Student: The target is a bacterial MarR family DNA-binding transcriptional regulator: MKTNQNFSEISRAYSDTSMLMHEAIARKAGLSGTDHKYLGLIMKNGEMTAGKIAEVTGLTTGSVTGLIDRLEKKQLVRRKADKNDRRKVLIVPDEKKAMELLQPVFTELQKRTQELIHTFSQKELDAIMSYLLSATEIMKTLTNDLKK

The starting binder is a 126-residue nanobody: QVQLVESGGGLVQPGGSLRLSCAASGFSFSSNRHGIMGWFRQAPGQGLEAVAAISLRGGSTYYADSVKGRFTISRDNSKNTLYLQMNSLRAEDTAVYYCAAGSWDFWMPGGFYKYWGQGTLVTVSS

In silico complex, binder last:
Amino acid sequence: MKTNQNFSEISRAYSDTSMLMHEAIARKAGLSGTDHKYLGLIMKNGEMTAGKIAEVTGLTTGSVTGLIDRLEKKQLVRRKADKNDRRKVLIVPDEKKAMELLQPVFTELQKRTQELIHTFSQKELDAIMSYLLSATEIMKTLTNDLKK
Amino acid sequence: QVQLVESGGGLVQPGGSLRLSCAASGFSFSSNRHGIMGWFRQAPGQGLEAVAAISLRGGSTYYADSVKGRFTISRDNSKNTLYLQMNSLRAEDTAVYYCAAGSWDFWMPGGFYKYWGQGTLVTVSS
């Protein structure tokens, strides 16, 4: 049976390597790892006001303005007047640009991940998934507790 | 609970056309406006290749260079079905074609696509 030390070392290596991989993906797009993460949140949520972006990212208003400016300079987002309230500005992600930039690298990641999954039995996959789901819930709960 | 079922594969001569369909169940194209769907293919002895993708919100599309101008991705929200129109087919297009669905999730180790069909074989041969 593997020791707690080996599990801790493997978990740390996975987390660190995942972060470095996403930073490398971001650099290929000319973005910081942080800006790439927040572009992903904008893409997932669709068009939003700067205030909504601040809400979903947890960034200050000034930080959101800087983020939007950097992404707009790279043509990854644009500003549009809100149809229902023209005093509000919507930040609209450019899905075509994002697909062109990121689809090839995420396709390669998808391919390699599927190949890896096929090396495990279903019972082994169930155990791995159970761990990851429980670990995710621990992290979510602690994150919420620390905001109090 | 999400299922994707491909159909429309078969044998076709070079220069011919096929239309692939992917019927989705367990989610709705209309209610998953932040979703992305795509077509992938795998030729014998080759790795998985992205062919085309479409955003369910705005209909923005992506095509691999190898298929641009020959293939068209589309969807019909009322039938919950994704399509790939394949024209000017070549022997190199011979592969199993897979439908896939997911969302814009940049911080996912497995890429955008969470759900996959079983595949439909396309053979381009004289």

Where do they meet?

Tutor: At a mostly helical site. With each chain numbered sequentially, the binder's CDR2 loop lies against target E95 and M99, while CDR3 reaches from target H22 and M43 across to Q110. The structures are modelled, and every verdict on binding is a prediction drawn from them, not a measurement.

Student: Binder F112 rests against target F106. Does F112K raise binding?

Tutor: It doesn't; predicted binding falls sharply, and no reliable pose emerges. Lysine probably puts a charge where an aromatic partner fits.

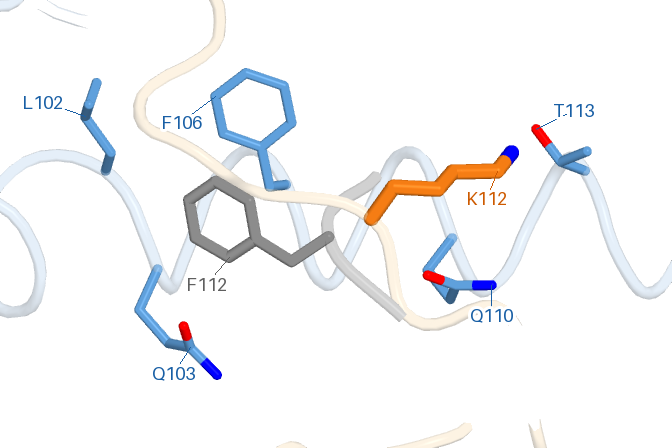
F112K overlaid on the parent's pose near target F106 and Q110, with the old side chain gray, the new one orange and target residues blue. In every panel, a dashed line is a polar contact in that particular model; the discussion ignores those that don't recur across predictions.

Student: Binder S55 hydrogen-bonds to target E95. Is the binder weaker or stronger with S55K?

Tutor: Much weaker in the prediction, with no dependable pose. Lysine complements glutamate in charge, but may be too long for serine's space.

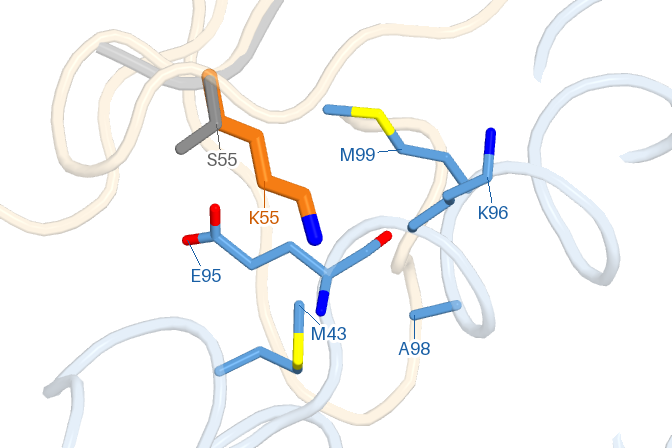
S55K placed on the parent's pose beside target E95 and M99.

Student: I36V/S55M changes that serine along with binder I36, which touches target M99. Gain, loss or neutral?

Tutor: A predicted loss. The pose is uncertain and either mutation could be responsible, though methionine cannot donate serine's hydrogen bond.

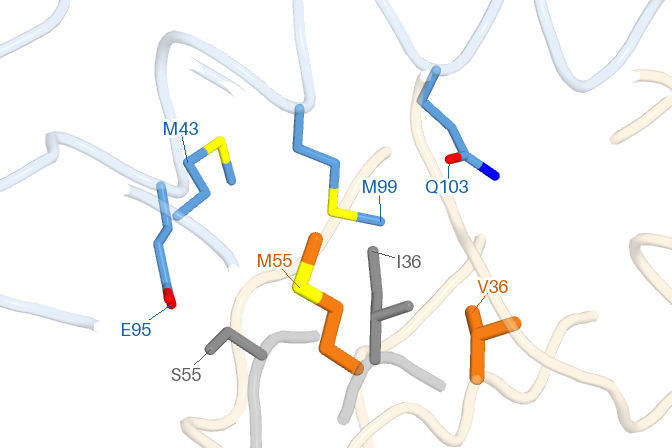
I36V/S55M near target E95 and M99.

Student: Binder G58 grazes target E95, and binder W104 lies against target M43, E95 and M99. Does G58N/W104I improve binding?

Tutor: No, it is predicted to lower it. Isoleucine may cover the methionines less well than a broad ring, but there is no trustworthy pose, and neither mutation is isolated.

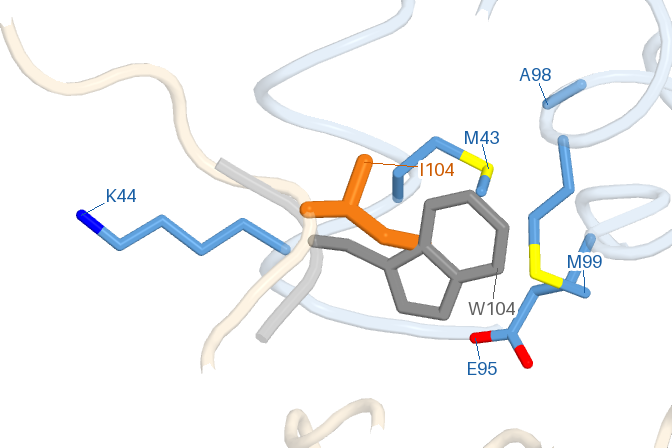
W104I among target M43, E95 and M99.

Student: Binder D105 only brushes target K44. Weaker or stronger with D105L?

Tutor: Far weaker, as modelled, with no settled pose. So slight a contact doesn't explain that; aspartate may supply charge attraction or support the loop's shape.

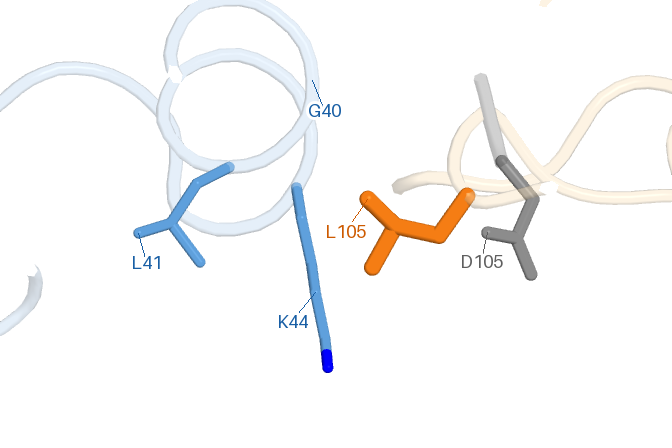
D105L near target G40, L41 and K44.

Student: W104F/W107N replaces two binder tryptophans, the first on target M43, E95 and M99, the second on target H22 and K37. How would you label it?

Tutor: Neutral, by prediction. Binder F104 meets target M43, A98 and M99, while N107 hardly reaches target H22. Elsewhere, a backbone hydrogen bond to target Q110 shifts from binder G110 to F112. A smaller aromatic ring seems adequate at 104.

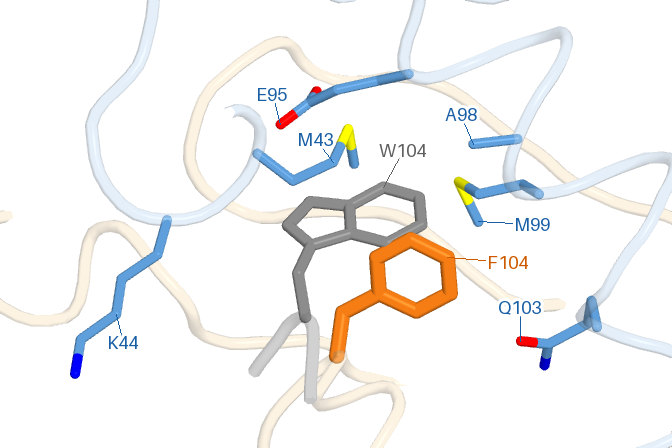
W104F with target M43, A98 and M99.

Student: Does G58Q alone, at the glycine that grazes target E95, raise binding?

Tutor: It does in the model, and this variant becomes the parent. Glutamine lies along target E95 and hydrogen-bonds to the backbone of P93. Binder W104 and the T61 backbone also gain hydrogen bonds, to target E95 and K96 respectively. The amide's reach probably secures this edge of the site.

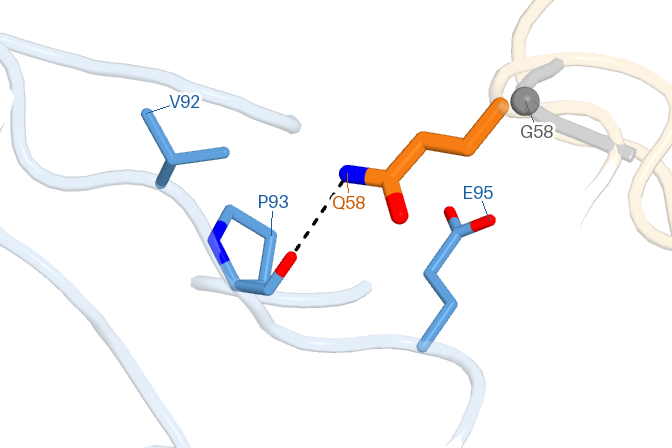
G58Q beside target V92, P93 and E95.

Student: Binder A53 touches target M99, and S55 still bonds to target E95. Weaker or stronger with A53Y/S55R?

Tutor: Predicted binding is much weaker, and no clear pose forms. Two bulky replacements for small residues may crowd the interface.

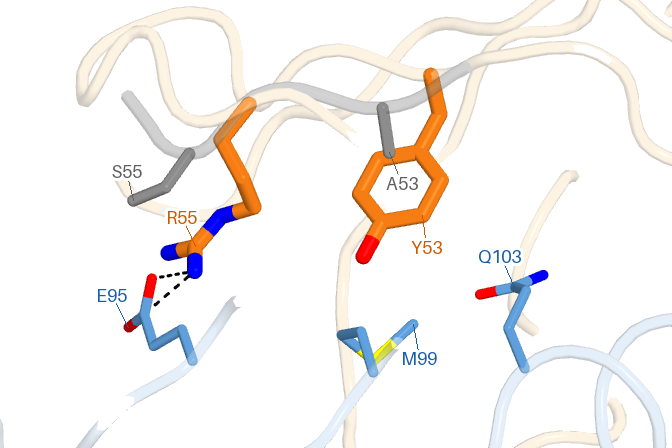
A53Y/S55R near target E95, M99 and Q103.

Student: Binder I54 scarcely reaches target M99. Is I54W a gain, a loss or neutral?

Tutor: Computed as neutral. Tryptophan finds no lasting target contact, although binder L48 now meets target T107. Side chain 54 probably contributes little to the interface.

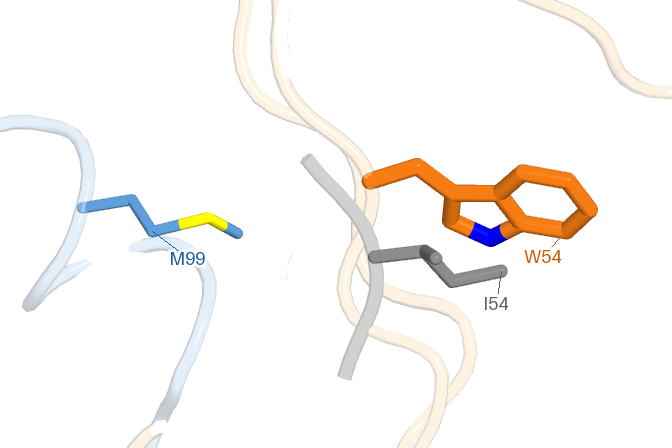
I54W with target M99.

Student: Binder Q58 holds the target's P93 backbone and lies on E95. Does Q58I increase binding?

Tutor: No, modelled binding drops steeply, leaving no reliable pose. Isoleucine lacks the hydrogen-bonding amide, and its branching may also strain the loop.

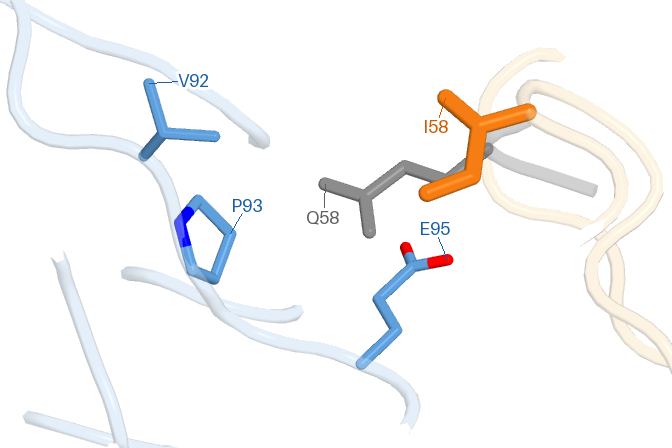
Q58I overlaid on the parent's pose by target P93 and E95.

Student: Binder S55 and W104 both hydrogen-bond to target E95, and W104 also covers target M43, A98 and M99. Weaker or stronger with S55R/W104S?

Tutor: Far weaker by prediction, with the pose unresolved. Crowding at 55 and lost nonpolar surface at 104 could both contribute.

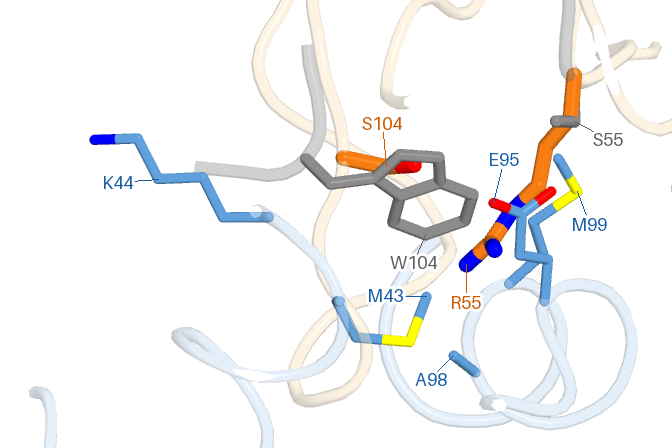
S55R/W104S placed on the parent's pose near target M43, E95 and M99.

Student: Binder W107 leans on target H22 and K37. What label does W107F get?

Tutor: Neutral for predicted binding. Phenylalanine keeps both contacts, suggesting that one ring is enough. Binder R57 picks up target G46, while T61 loses its bond to target K96. The parent keeps tryptophan.

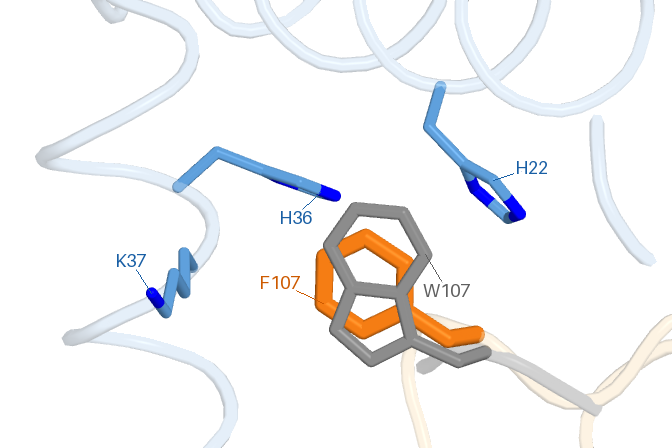
W107F beside target H22, H36 and K37.

Student: S55K/Q58R replaces the binder residues that bond to target E95 and the P93 backbone. Does it raise binding?

Tutor: It doesn't; binding is expected to fall greatly, and no convincing pose appears. Extra positive charge near target E95 apparently cannot replace well-fitted hydrogen bonds.

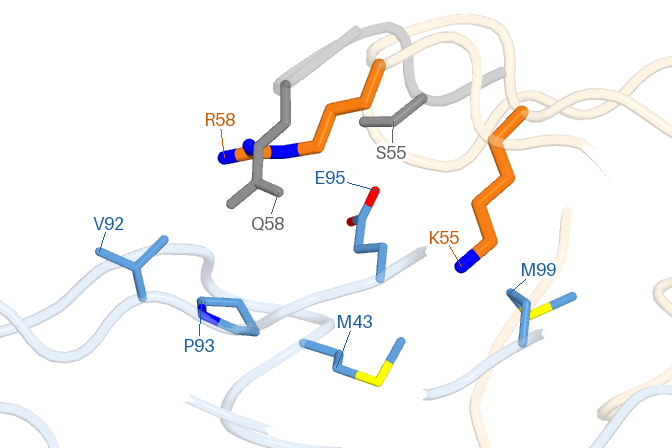
S55K/Q58R near target P93, E95 and M99.

Student: Q58W/W107T alters the binder's contacts with target P93 and E95 on one side, and H22 and K37 on the other. Weaker or stronger?

Tutor: Much weaker, as computed, without a dependable pose. Since binder 107 accepts other changes, losing Q58 is the likelier cause, but threonine could hurt too.

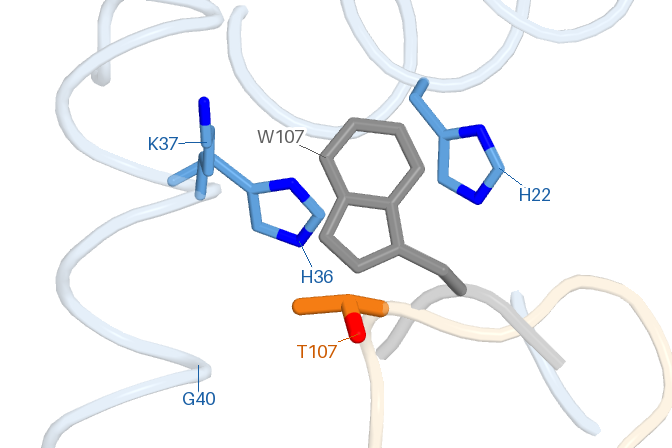
W107T near target H22 and K37.

Student: And S55K/W104E, where both original binder residues bond to target E95 and the tryptophan covers M43 and M99: gain, loss or neutral?

Tutor: A large predicted loss, with no settled pose. S55K is damaging even alone, so glutamate's share is unclear, though an acid should sit poorly beside target E95 and the methionines.

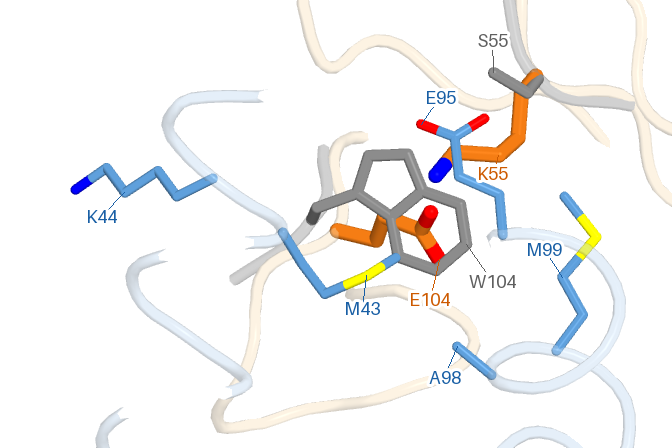
S55K/W104E overlaid on the parent's pose with target M43, E95 and M99.

Student: Binder G111 skims target F106 and L109. Does G111T strengthen binding?

Tutor: No, predicted binding is flat. Threonine makes no consistent target contact, although binder F106 now touches the target's own F106. There seems to be room for a small side chain at 111.

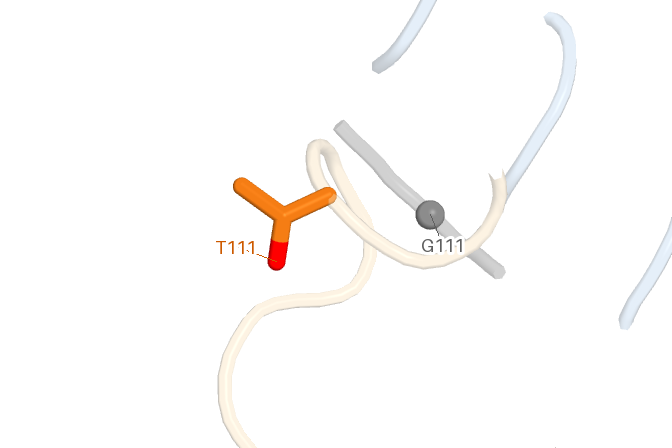
G111T with the parent laid onto the variant's pose and no target residue close enough to draw.

Student: Binder S60 sits against target E95 and K96, while binder M108 just reaches target L109. Weaker or stronger with S60A/M108S?

Tutor: Stronger in the prediction, so both mutations join the parent. A60 keeps serine's contacts, and S108 lightly touches target M21, H22, F106 and L109. Target E95 gains a hydrogen bond from the binder's Q58 backbone and loses the one from W104. Smaller side chains may let the loops settle, but neither mutation can be credited alone.

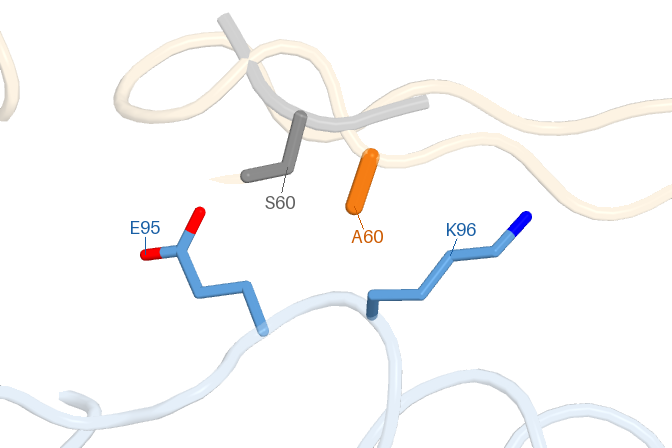
S60A beside target E95 and K96.

Student: In this parent, binder H34 has no stable target contact, and A53 only brushes target M99 and Q103. How would you label H34G/A53M?

Tutor: A predicted gain, and both are kept. M53 presses against target M99 and Q103, while G34 grazes target K44. Binder R57 gains a hydrogen bond to that lysine's backbone, and binder I36 leaves target M99. Flexible methionine plausibly fills a gap, though glycine may also help by making room.

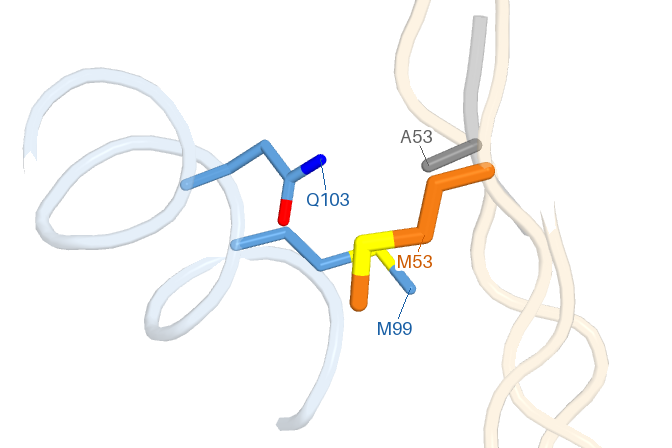
A53M with target M99 and Q103.

Student: Which design is best overall?

Tutor: The one carrying H34G/A53M/G58Q/S60A/M108S. It has a confidently modelled interface and is predicted to bind far better than the start: QVQLVESGGGLVQPGGSLRLSCAASGFSFSSNRGGIMGWFRQAPGQGLEAVAMISLRQGATYYADSVKGRFTISRDNSKNTLYLQMNSLRAEDTAVYYCAAGSWDFWSPGGFYKYWGQGTLVTVSS

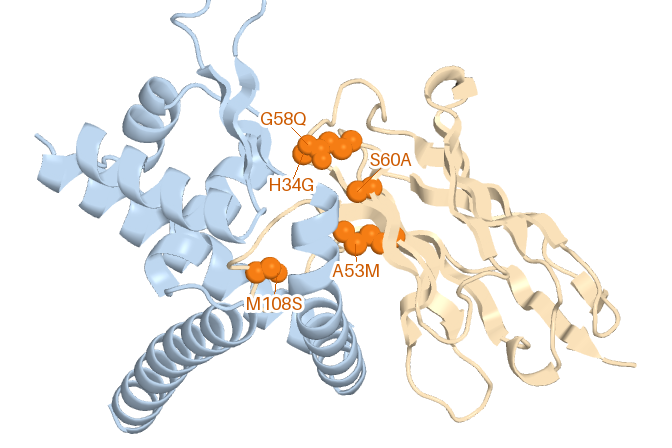
The final complex, with the target pale blue, the binder pale orange and side chains that differ from the start as orange spheres.

Student: So what does this target want from a binder?

Tutor: Around target E95, the predictions favor closely fitted polar groups: a small hydroxyl at binder 55, the salt bridge from R57, and glutamine at 58 reaching the target's P93 backbone.

Over target M43 and M99, they favor nonpolar cover, with an aromatic ring at binder 104, supported by Y62 and M53. Binder F112 supplies a ring against target F106. Binder F106, never varied here, nestles among target H36, L39, M43 and L102, while the CDR3 backbone hydrogen-bonds to target H22 and Q110. The benefits of H34G/A53M and S60A/M108S are predicted only as pairs, and binder 54, 107 and 111 tolerate some change.

The predictions argue against long side chains at binder 55, even positive ones, and against isoleucine at 58, lysine at 112 and leucine in place of D105. Nonaromatic residues at 104 also look risky, though they appear only alongside other mutations.